Antibody Fv Recognition of a Marinomonas OmpA Family Protein

The target is an OmpA family protein from the marine bacterium Marinomonas, possibly a single domain of it. OmpA-like domains typically bind peptidoglycan, the polymer of the bacterial cell wall.

Target sequence: MTLQGCPEESNSLLSMDMQILFKPNSYRVSPRFYGKIQQLADFLRSHPDTKVRIEGHTDNRGSAADNQQLSQDRAQAISDILIDKFKIASHRVTAIGYGDSQPVASNETPEGQMKNRRVVAEVLSNQTRQLKKWTIYSVDQDIQ

The site has two parts. One is a loop running from Lys23 to Ser30, with Pro31 and Tyr34 just beyond it. The other is a helical surface that includes Ala65, Asp66, Gln69, Asp73, Gln76, Ala77, Asp80, Ile81, Asp84 and Lys85. Charge is unevenly spread: Lys23, Arg28 and Lys85 are basic, while Asp66, Asp73, Asp80 and Asp84 are acidic.

The binder is an antibody Fv. Its residues carry the prefix H: (heavy chain) or L: (light chain) and are numbered sequentially along each chain; residues without a prefix belong to the target.

Starting binder, VH then VL: VH: EVKLVESEGGLVQPGSSMKFSCTASGFTFSQYTMAWVRQVPGKGLEWVANIRSNGIIKDYLDSLKSRFIISRDNAKNILYLQMSSLKSEDTATYYCARQRSTGYSDYWGQGTTLTVSS VL: DIVMTQSQKFMSTSVGDRVSVTCKASQNIEEFVAWYQQKPGQSPKALIYSASDRASGVPDRFTGSGSGTDFTLTINNVQSEDLAYFCQQTYTNKLTFGGGTKLEIK

Modelled complex:
């Protein structure tokens, strides 16, 4: 779409919630979930100027130190598969565990605790805007 | 380039203590689980212990848990193995290894030899 | 406490042959097995992880297969040197090894 008079610049952030099952207190990822990770890898290949941050999160049960370690290990597991299996350059992938410090729902209900137990891939676009005409940049698709 | 360099080995008497270190470079040490694996001359590999990245969560071969302590210094990029009450069956080459999240060890040191002999 | 058994300690073979090294777990460990090669006097080198994925730089003449309790490392075009091969369970954080299998090249 050609726009007159209104340039729009943005760094687009595409976030998706990984639907990978971990056994309690485990960070091993079964090969049966590689298809989910491949979808992320395919997106990263299609957008070679992007980077991804894999974020691990827990509910508030257990100690903060254990939750930090578990969330870091789960994020690192996804990162390692992207790099080792799907050959994404290691400088494009960062793994960060947040433990229970960033809830998205109440930890006072089982439903909220389940939503807090998540791994999230946050894709960052390194956009450079070359202004000759107005353009709108977005990365609109959620990775399912 | 990933490098793991174990400290010098030695000859010690039964009942003695010994501490190995492993200096890591070429990767973000504080993000990886690290392991010690040993090998008795002419025999197979034996996993000894590992330590998760926070330095708190550790696992040991059950028979060694009372005598061996794994630890790490993430500021200095050093992995340690403290061994006490040493026995002749502890005679082995000890390898420092970097563990991937899938559990396998992708980089190994060159190994350091402990000999426990009277 | 997961025991990994490599029932054959030695296997006779010839250069160019196809050889299968087997490993049996004492319980279901899904696909969580790794395979290592060790040359005399050297550190182990990872070959396979997660039963069938090749580690970086490992040639395709090494293939891994199996799931559950029975696992196989297949080596095509065997090279002329004495080599030992070890399996390792990676299902738990107590990463026990099999006893090893040494190829004897005729």
């Amino acid at each position: 779409m050609t726009l007159q008079g209104c340039p729009e610049e943005s760094n687009s952030l595409l976030s998706m919630d990984m639907q990978i099952l971990f056994k309690p207190n485990s960070y091993r990822v079964s090969p049966r979930f590689y298809g989910k990770i491949q979808q992320l890898a395919d997106f990263l290949r299609s957008h070679p100027d992007t980077k991804v941050r894999i974020e691990g999160h827990t509910d508030n049960r257990g100690s903060a130190a254990d939750n930090q370690q578990l969330s870091q290990d789960r994020a690192q597991a996804i990162s390692d598969i992207l790099i080792d299996k799907f050959k994404i350059a290691s400088h494009r992938v960062t793994a960060i565990g947040y433990g229970d410090s960033q809830p998205v729902a109440s930890n006072e209900t089982p439903e909220g605790q389940m939503k807090n137990r998540r791994v999230v891939a946050e894709v960052l676009s390194n956009q450079t805007r070359q202004l000759k005409k107005w353009t709108i940049y977005s990365v609109d698709q959620d990775i399912q | 380039e990933v490098k793991l360099v174990e400290s010098e080995g030695g000859l010690v008497q039964p009942g003695s203590s010994m501490k190995f270190s492993c200096t890591a470079s070429g990767f973000t040490f504080s993000q990886y689980t690290m392991a010690w694996v040993r090998q008795v001359p002419g025999k197979g590999l034996e996993w000894v212990a590992n330590i998760r990245s926070n330095g708190i969560i550790k696992d040991y071969l059950d028979s060694l848990k009372s005598r061996f302590i794994i630890s790490r210094d993430n500021a200095k990029n050093i992995l340690y193995l403290q061994m006490s009450s040493l026995k002749s069956e502890d005679t082995a080459t000890y390898y420092c290894a970097r563990q991937r999240s899938t559990g396998y060890s992708d980089y190994w040191g060159q190994g350091t030899t402990l000999t426990v002999s009277s | 406490d997961i025991v990994m058994t490599q029932s054959q300690k030695f296997m006779s073979t010839s250069v160019g042959d196809r050889v299968s090294v087997t490993c049996k777990a004492s319980q279901n460990i899904e696909e969580f097995v790794a395979w290592y090669q060790q040359k005399p006097g050297q550190s182990p080198k990872a070959l396979i992880y997660s039963a069938s994925d090749r580690a970086s730089g490992v040639p395709d003449r090494f293939t891994g297969s199996g799931s559950g309790t029975d696992f196989t490392l297949t080596i095509n075009n065997v090279q002329s040197e004495d080599l030992a091969y070890f399996c390792q369970q990676t299902y738990t954080n107590k990463l026990t090894f099999g006893g090893g299998t040494k190829l004897e090249i005729k």

In the starting model, the heavy chain covers the helices. H:Arg52 forms a salt bridge with Asp73, H:Asn54 hydrogen-bonds to Gln69, and H:Arg100 pairs with Asp80 and Asp84. The light chain covers the loop, where L:Glu30 pairs with Lys23 and L:Phe32 lies against Arg28, Val29 and Ser30. Structures and binding effects alike are computed by a structure prediction model, not measured. Each mutant is compared with the baseline, the best design so far.

1. The first mutant is H:Thr102Val/H:Tyr104Glu, both in CDR-H3. If these mutations are made, binding to the target is predicted to be much poorer, and the baseline stands. H:Thr102 only grazes Arg28 and H:Tyr104 only grazes Asp84, yet with the replacements the model no longer places either residue with confidence. A glutamate facing Asp84 would add negative charge to an acidic patch, which may contribute, but the two mutations are not separated.

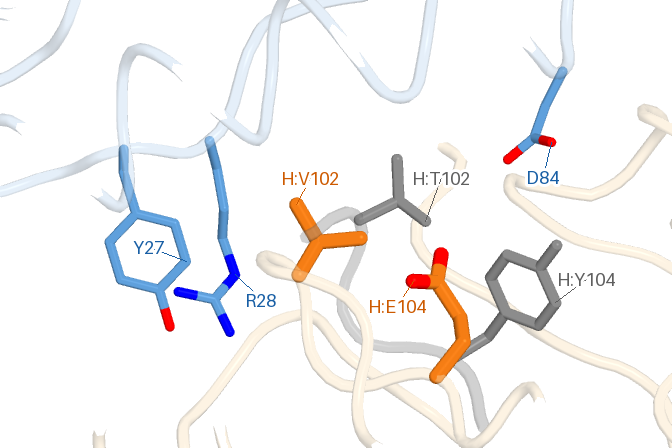
Close-up of H:Thr102Val/H:Tyr104Glu near Tyr27, Arg28 and Asp84, with the old side chains gray, the new ones orange and the target's residues blue. The close-ups each come from a single predicted structure, whose polar contacts are dashed; a bond that most other predictions lack is treated as absent in the text.

2. The next mutant is H:Ser101Asn, also in CDR-H3. In silico, this mutation should raise affinity for the target, and the mutant becomes the baseline. H:Ser101 sits against Tyr27 and Ala77 and hydrogen-bonds to Asp80. H:Asn101 keeps both neighbors, reaches Gln76 as well, and its side chain hydrogen-bonds to the backbone of Asp73. The neighboring H:Thr102 now rests on Asp80 and Ile81. The longer polar side chain probably helps by spanning more of the helix.

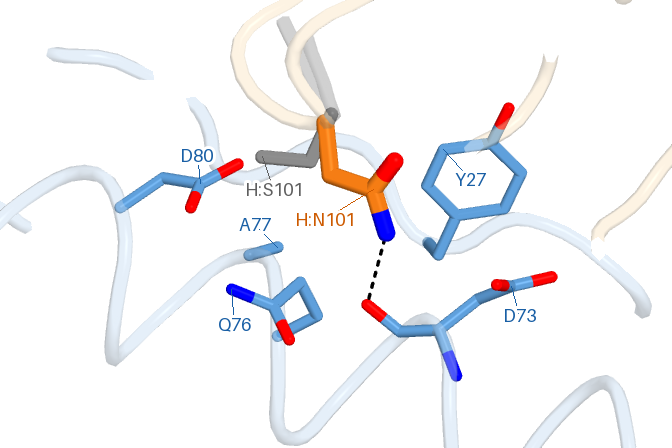
Close-up of H:Ser101Asn with Tyr27, Asp73, Gln76, Ala77 and Asp80.

3. H:Thr102Tyr/L:Tyr91Glu changes one residue in CDR-H3 and one in CDR-L3. Following these mutations, predicted binding to the target is enhanced, and both are carried into the new baseline. H:Thr102 touches Asp80 and Ile81; H:Tyr102 keeps those contacts and adds side-chain hydrogen bonds to the backbone of both residues and to Asp84. L:Tyr91 rests on Lys23, whereas L:Glu91 forms a salt bridge with it, a sensible exchange of charge. H:Asn101 loses its bond to the Asp73 backbone. The gain belongs to the pair, since neither mutation is tested alone.

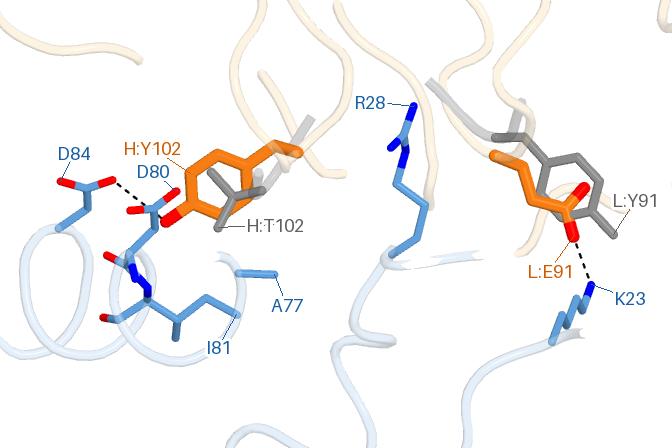
Close-up of H:Thr102Tyr/L:Tyr91Glu with Lys23, Arg28, Ala77, Asp80, Ile81 and Asp84.

4. H:Asn101Gly/H:Tyr102Phe alters two adjacent CDR-H3 residues. Basically, this pair pushes predicted binding downward, and the baseline is kept. H:Asn101 had packed on Tyr27, Gln76 and Ala77; glycine, with no side chain, retains only a backbone hydrogen bond to Asp80. H:Phe102 still covers Asp80, Ile81 and Asp84 but makes none of the tyrosine's hydrogen bonds. Both losses are plausible causes, and this mutant cannot apportion them.

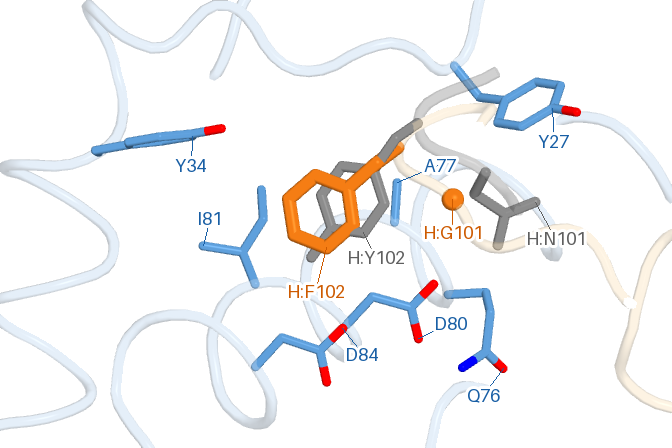
Close-up of H:Asn101Gly/H:Tyr102Phe with Tyr27, Tyr34, Gln76, Ala77, Asp80, Ile81 and Asp84.

5. H:Tyr102Phe is now made alone. If this mutation is made, binding to the target is likely to be poorer, by prediction, so H:Tyr102 remains in the baseline. The aromatic ring still lies on Asp80, Ile81 and Asp84, but the hydrogen bonds to Asp84 and to the backbone of Asp80 and Ile81 are gone. Since the two side chains differ only by a hydroxyl group, its polar contacts are the likely source of the difference.

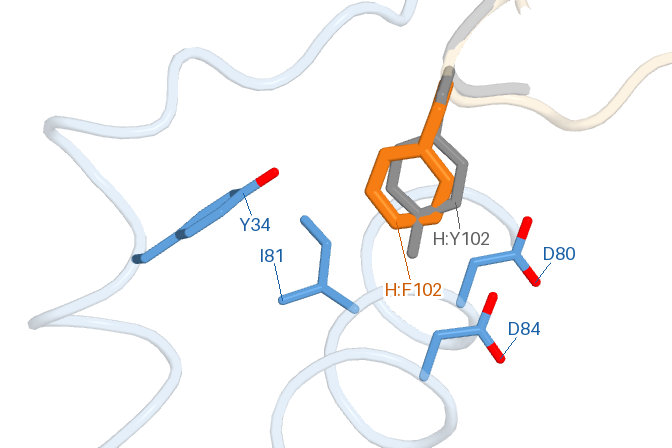
Close-up of H:Tyr102Phe with Tyr34, Asp80, Ile81 and Asp84.

6. H:Asn101Ser restores the starting residue at this position, now beside H:Tyr102. In silico, the mutation should raise affinity for the target, and H:Ser101 enters the baseline. The serine keeps the contacts with Tyr27 and Ala77, the backbone hydrogen bond to Arg28 and the hydrogen bond to Asp80, giving up only the packing on Gln76. The contacts do not explain a gain. The preference at 101 may depend on its surroundings, because asparagine was favored over serine before H:Tyr102 and L:Glu91 were present.

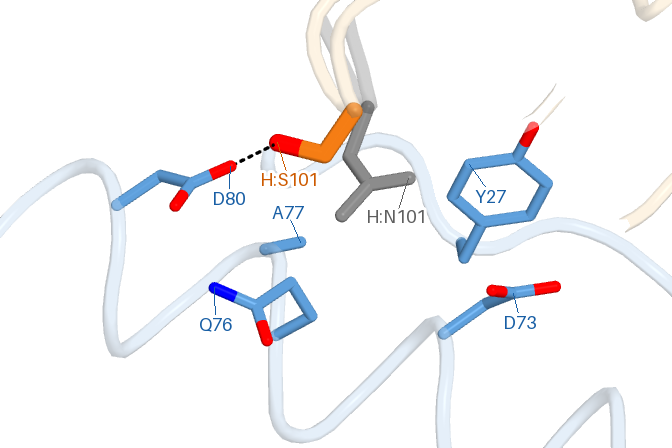
Close-up of H:Asn101Ser with Tyr27, Asp73, Gln76, Ala77 and Asp80.

7. H:Arg52Leu/L:Tyr49Ser combines a CDR-H2 mutation with one in the light-chain framework. Following these mutations, predicted binding to the target is strongly reduced, and the baseline is unchanged. H:Arg52 packs on Tyr27 and Gln69 and forms a salt bridge with Asp73; H:Leu52 keeps only Gln69. L:Tyr49 merely brushes Asp84, and L:Ser49 has no steady contact. Leucine cannot replace the lost charge pairing, a likely part of the cost, though the share due to L:Tyr49Ser is unknown.

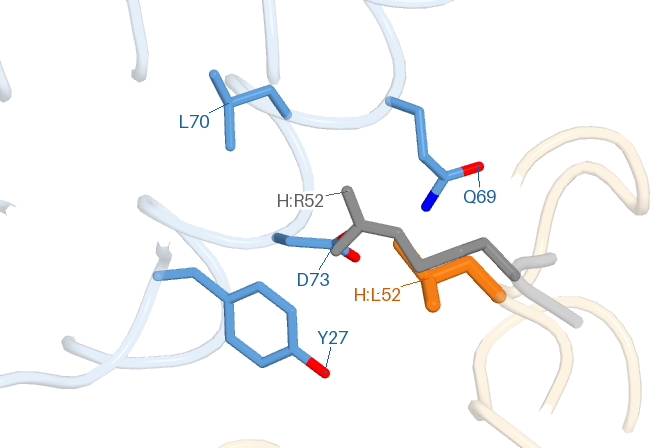
Close-up of H:Arg52Leu with Tyr27, Gln69, Leu70 and Asp73.

8. H:Gly103Leu/L:Phe32Arg touches CDR-H3 and CDR-L1. Basically, the pair pushes predicted binding far downward, and neither mutation is kept. L:Phe32 packs on Arg28, Val29, Ser30 and Pro31; L:Arg32 retains only Arg28, whose like charge probably makes it a poor partner. H:Gly103 grazes Arg28, and H:Leu103 grazes Tyr27 instead. The whole pose shifts, and H:Tyr102 loses its hydrogen bond to the Asp80 backbone. The separate effects remain unresolved.

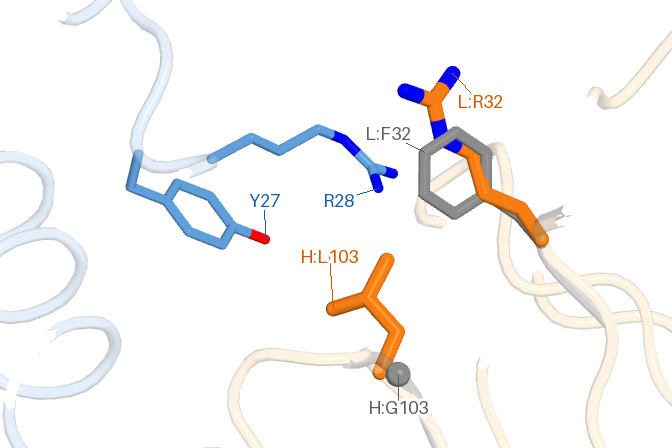
Close-up of H:Gly103Leu/L:Phe32Arg with Tyr27 and Arg28, the old binder laid onto the new pose.

9. H:Arg52Tyr returns to CDR-H2 with a single mutation. If it is made, binding to the target is likely to be comparable, by prediction, and the baseline keeps its arginine. H:Tyr52 loses the salt bridge with Asp73 but still packs on both Tyr27 and Gln69, while L:Asn93 gains contact with Tyr27, including a hydrogen bond. The aromatic side chain, large enough to hold both neighbors, may compensate for the missing charge.

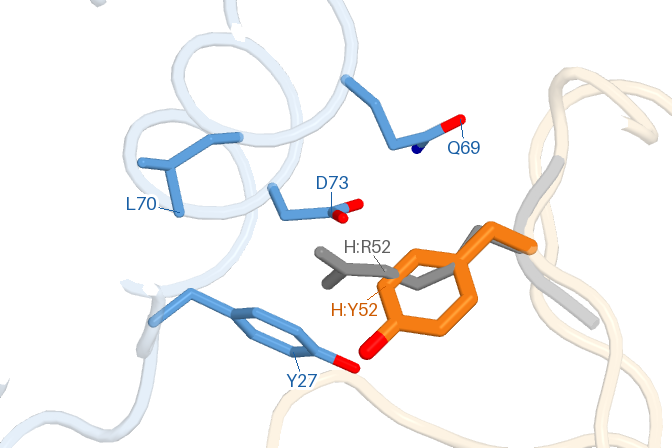
Close-up of H:Arg52Tyr with Tyr27, Gln69, Leu70 and Asp73.

10. H:Ser101Gly removes the side chain at 101 without any other mutation. In silico, it should lower affinity for the target, and H:Ser101 stays in the baseline. The serine packs on Tyr27 and Ala77 and hydrogen-bonds to Arg28 and Asp80; the glycine merely skims Tyr27, Arg28 and Asp80. The loss of even a small polar side chain appears to matter here.

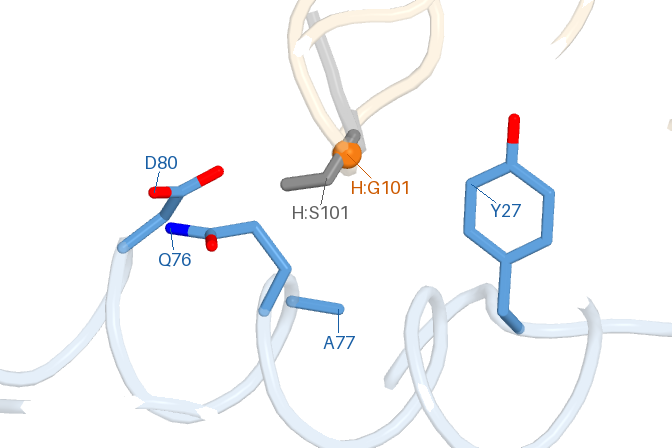
Close-up of H:Ser101Gly with Tyr27, Gln76, Ala77 and Asp80.

11. L:Asn93Trp places a large aromatic residue in CDR-L3. Following this mutation, predicted binding to the target is strongly reduced, and the baseline stands. L:Asn93 lightly touches Asn25, Tyr27 and Arg28. L:Trp93 packs on Tyr27 and its side chain hydrogen-bonds to the backbone of Asn25, so the local contacts look richer, not poorer. They do not explain the result; the tryptophan's bulk may carry a cost that they fail to show.

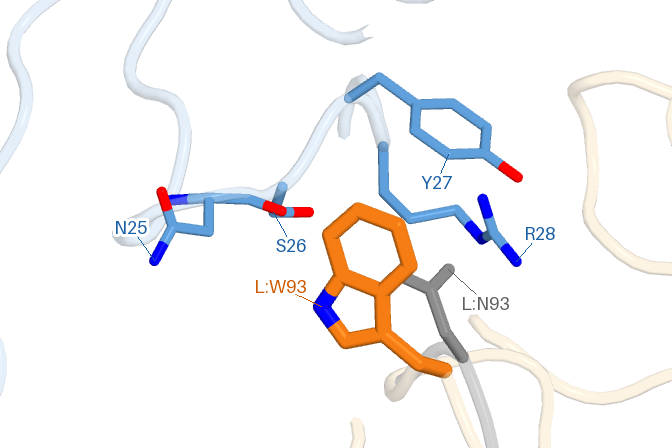
Close-up of L:Asn93Trp with Asn25, Ser26, Tyr27 and Arg28.

12. H:Ile56Asn exchanges a greasy CDR-H2 side chain for a polar one. Basically, the mutation pushes predicted binding nowhere, and the baseline retains isoleucine. Both residues only skim Ala65 and Asp66. With so little contact either way, the change in polarity probably has little to act on.

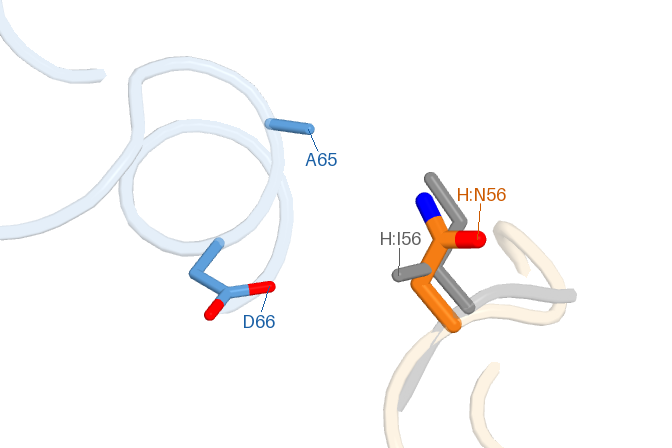
Close-up of H:Ile56Asn with Ala65 and Asp66.

13. H:Tyr102Phe/L:Ser50Asp revisits CDR-H3 and adds a charge in CDR-L2. If these mutations are made, binding to the target is likely to be comparable, by prediction, and the baseline is not replaced. H:Phe102 again loses the tyrosine's side-chain hydrogen bonds, though it packs on Asp80, Ile81, Asp84 and Lys85. L:Ser50 only grazes Tyr34, whereas L:Asp50 forms salt bridges with Arg28 and Lys85. These opposite charges may offset the loss at 102, but L:Ser50Asp is not tested alone.

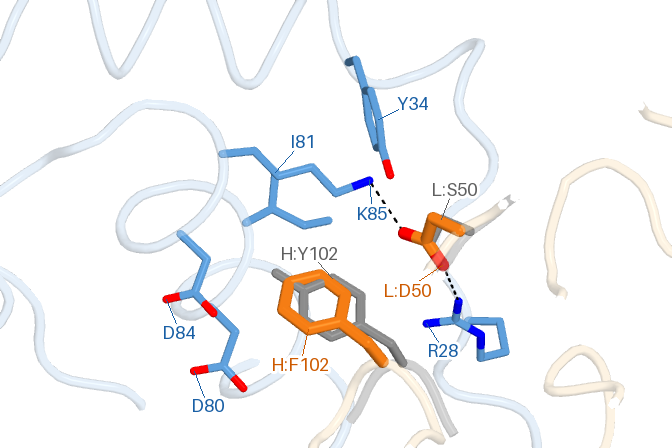
Close-up of H:Tyr102Phe/L:Ser50Asp with Arg28, Tyr34, Asp80, Ile81, Asp84 and Lys85.

14. H:Arg52Pro/H:Asn54Asp changes two CDR-H2 residues. In silico, the pair should lower affinity for the target, and the baseline is retained. H:Pro52 keeps Gln69 but loses Tyr27 and the salt bridge with Asp73. H:Asp54 keeps its packing and backbone hydrogen bond to Gln69 but not the side-chain one, and H:Ile57 no longer packs on Gln69. The smaller, uncharged proline is a likely contributor, but the mutations are not separated.

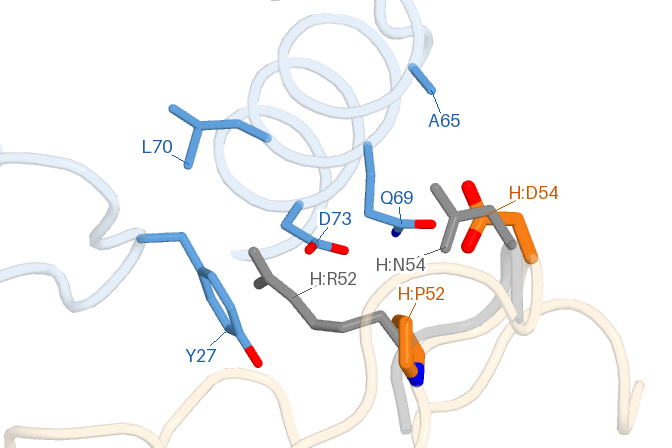
Close-up of H:Arg52Pro/H:Asn54Asp with Tyr27, Ala65, Gln69, Leu70 and Asp73.

The best design is therefore the baseline reached with H:Asn101Ser. It differs from the starting binder by H:Thr102Tyr and L:Tyr91Glu, with serine again at H:101, and its predicted binding is far better than the start's.

Final binder, VH then VL: VH: EVKLVESEGGLVQPGSSMKFSCTASGFTFSQYTMAWVRQVPGKGLEWVANIRSNGIIKDYLDSLKSRFIISRDNAKNILYLQMSSLKSEDTATYYCARQRSYGYSDYWGQGTTLTVSS VL: DIVMTQSQKFMSTSVGDRVSVTCKASQNIEEFVAWYQQKPGQSPKALIYSASDRASGVPDRFTGSGSGTDFTLTINNVQSEDLAYFCQQTETNKLTFGGGTKLEIK

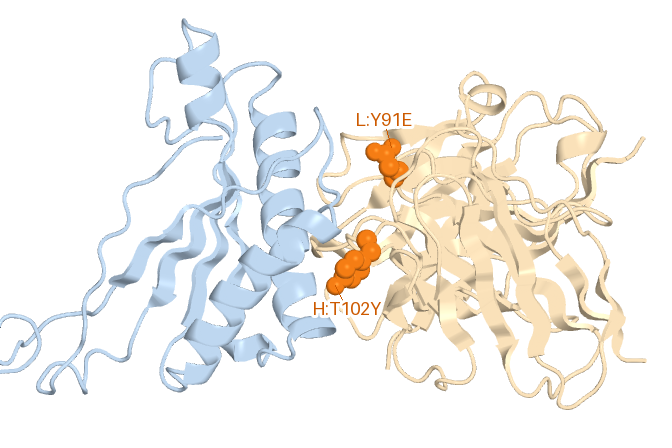
The whole final complex, with the target pale blue, the binder pale orange and the side chains that differ from the start shown as orange spheres.

What this target wants, so far as the predictions favor it, is a heavy chain fitted to the acidic helices and a light chain fitted to the basic loop. At H:102, beside Asp80, Ile81 and Asp84, they favor an aromatic residue with a hydroxyl group: tyrosine outperforms phenylalanine when that is the only change. H:101 needs a small polar side chain. Glycine is worse than serine there, while the choice between serine and asparagine appears to depend on the neighboring residues. At H:52, arginine and tyrosine are comparable, and both reach Tyr27 and Gln69; leucine and proline lose Tyr27 and appear only in weaker mutants, each alongside a second mutation.

On the light chain, acidic residues suit the surroundings of Lys23, Arg28 and Lys85. L:Glu91 and L:Asp50 both form salt bridges there, although neither is tested alone. L:Phe32 covers the loop well, and an arginine facing Arg28 is best avoided, with the caution that it was tried only with H:Gly103Leu. At L:93 the predictions disfavor tryptophan despite its added contacts, while H:56, at the edge, tolerates either isoleucine or asparagine. The broad advice is to match charge to each half of the site, keep polar groups where they meet the helix, and not to count on extra contacts alone.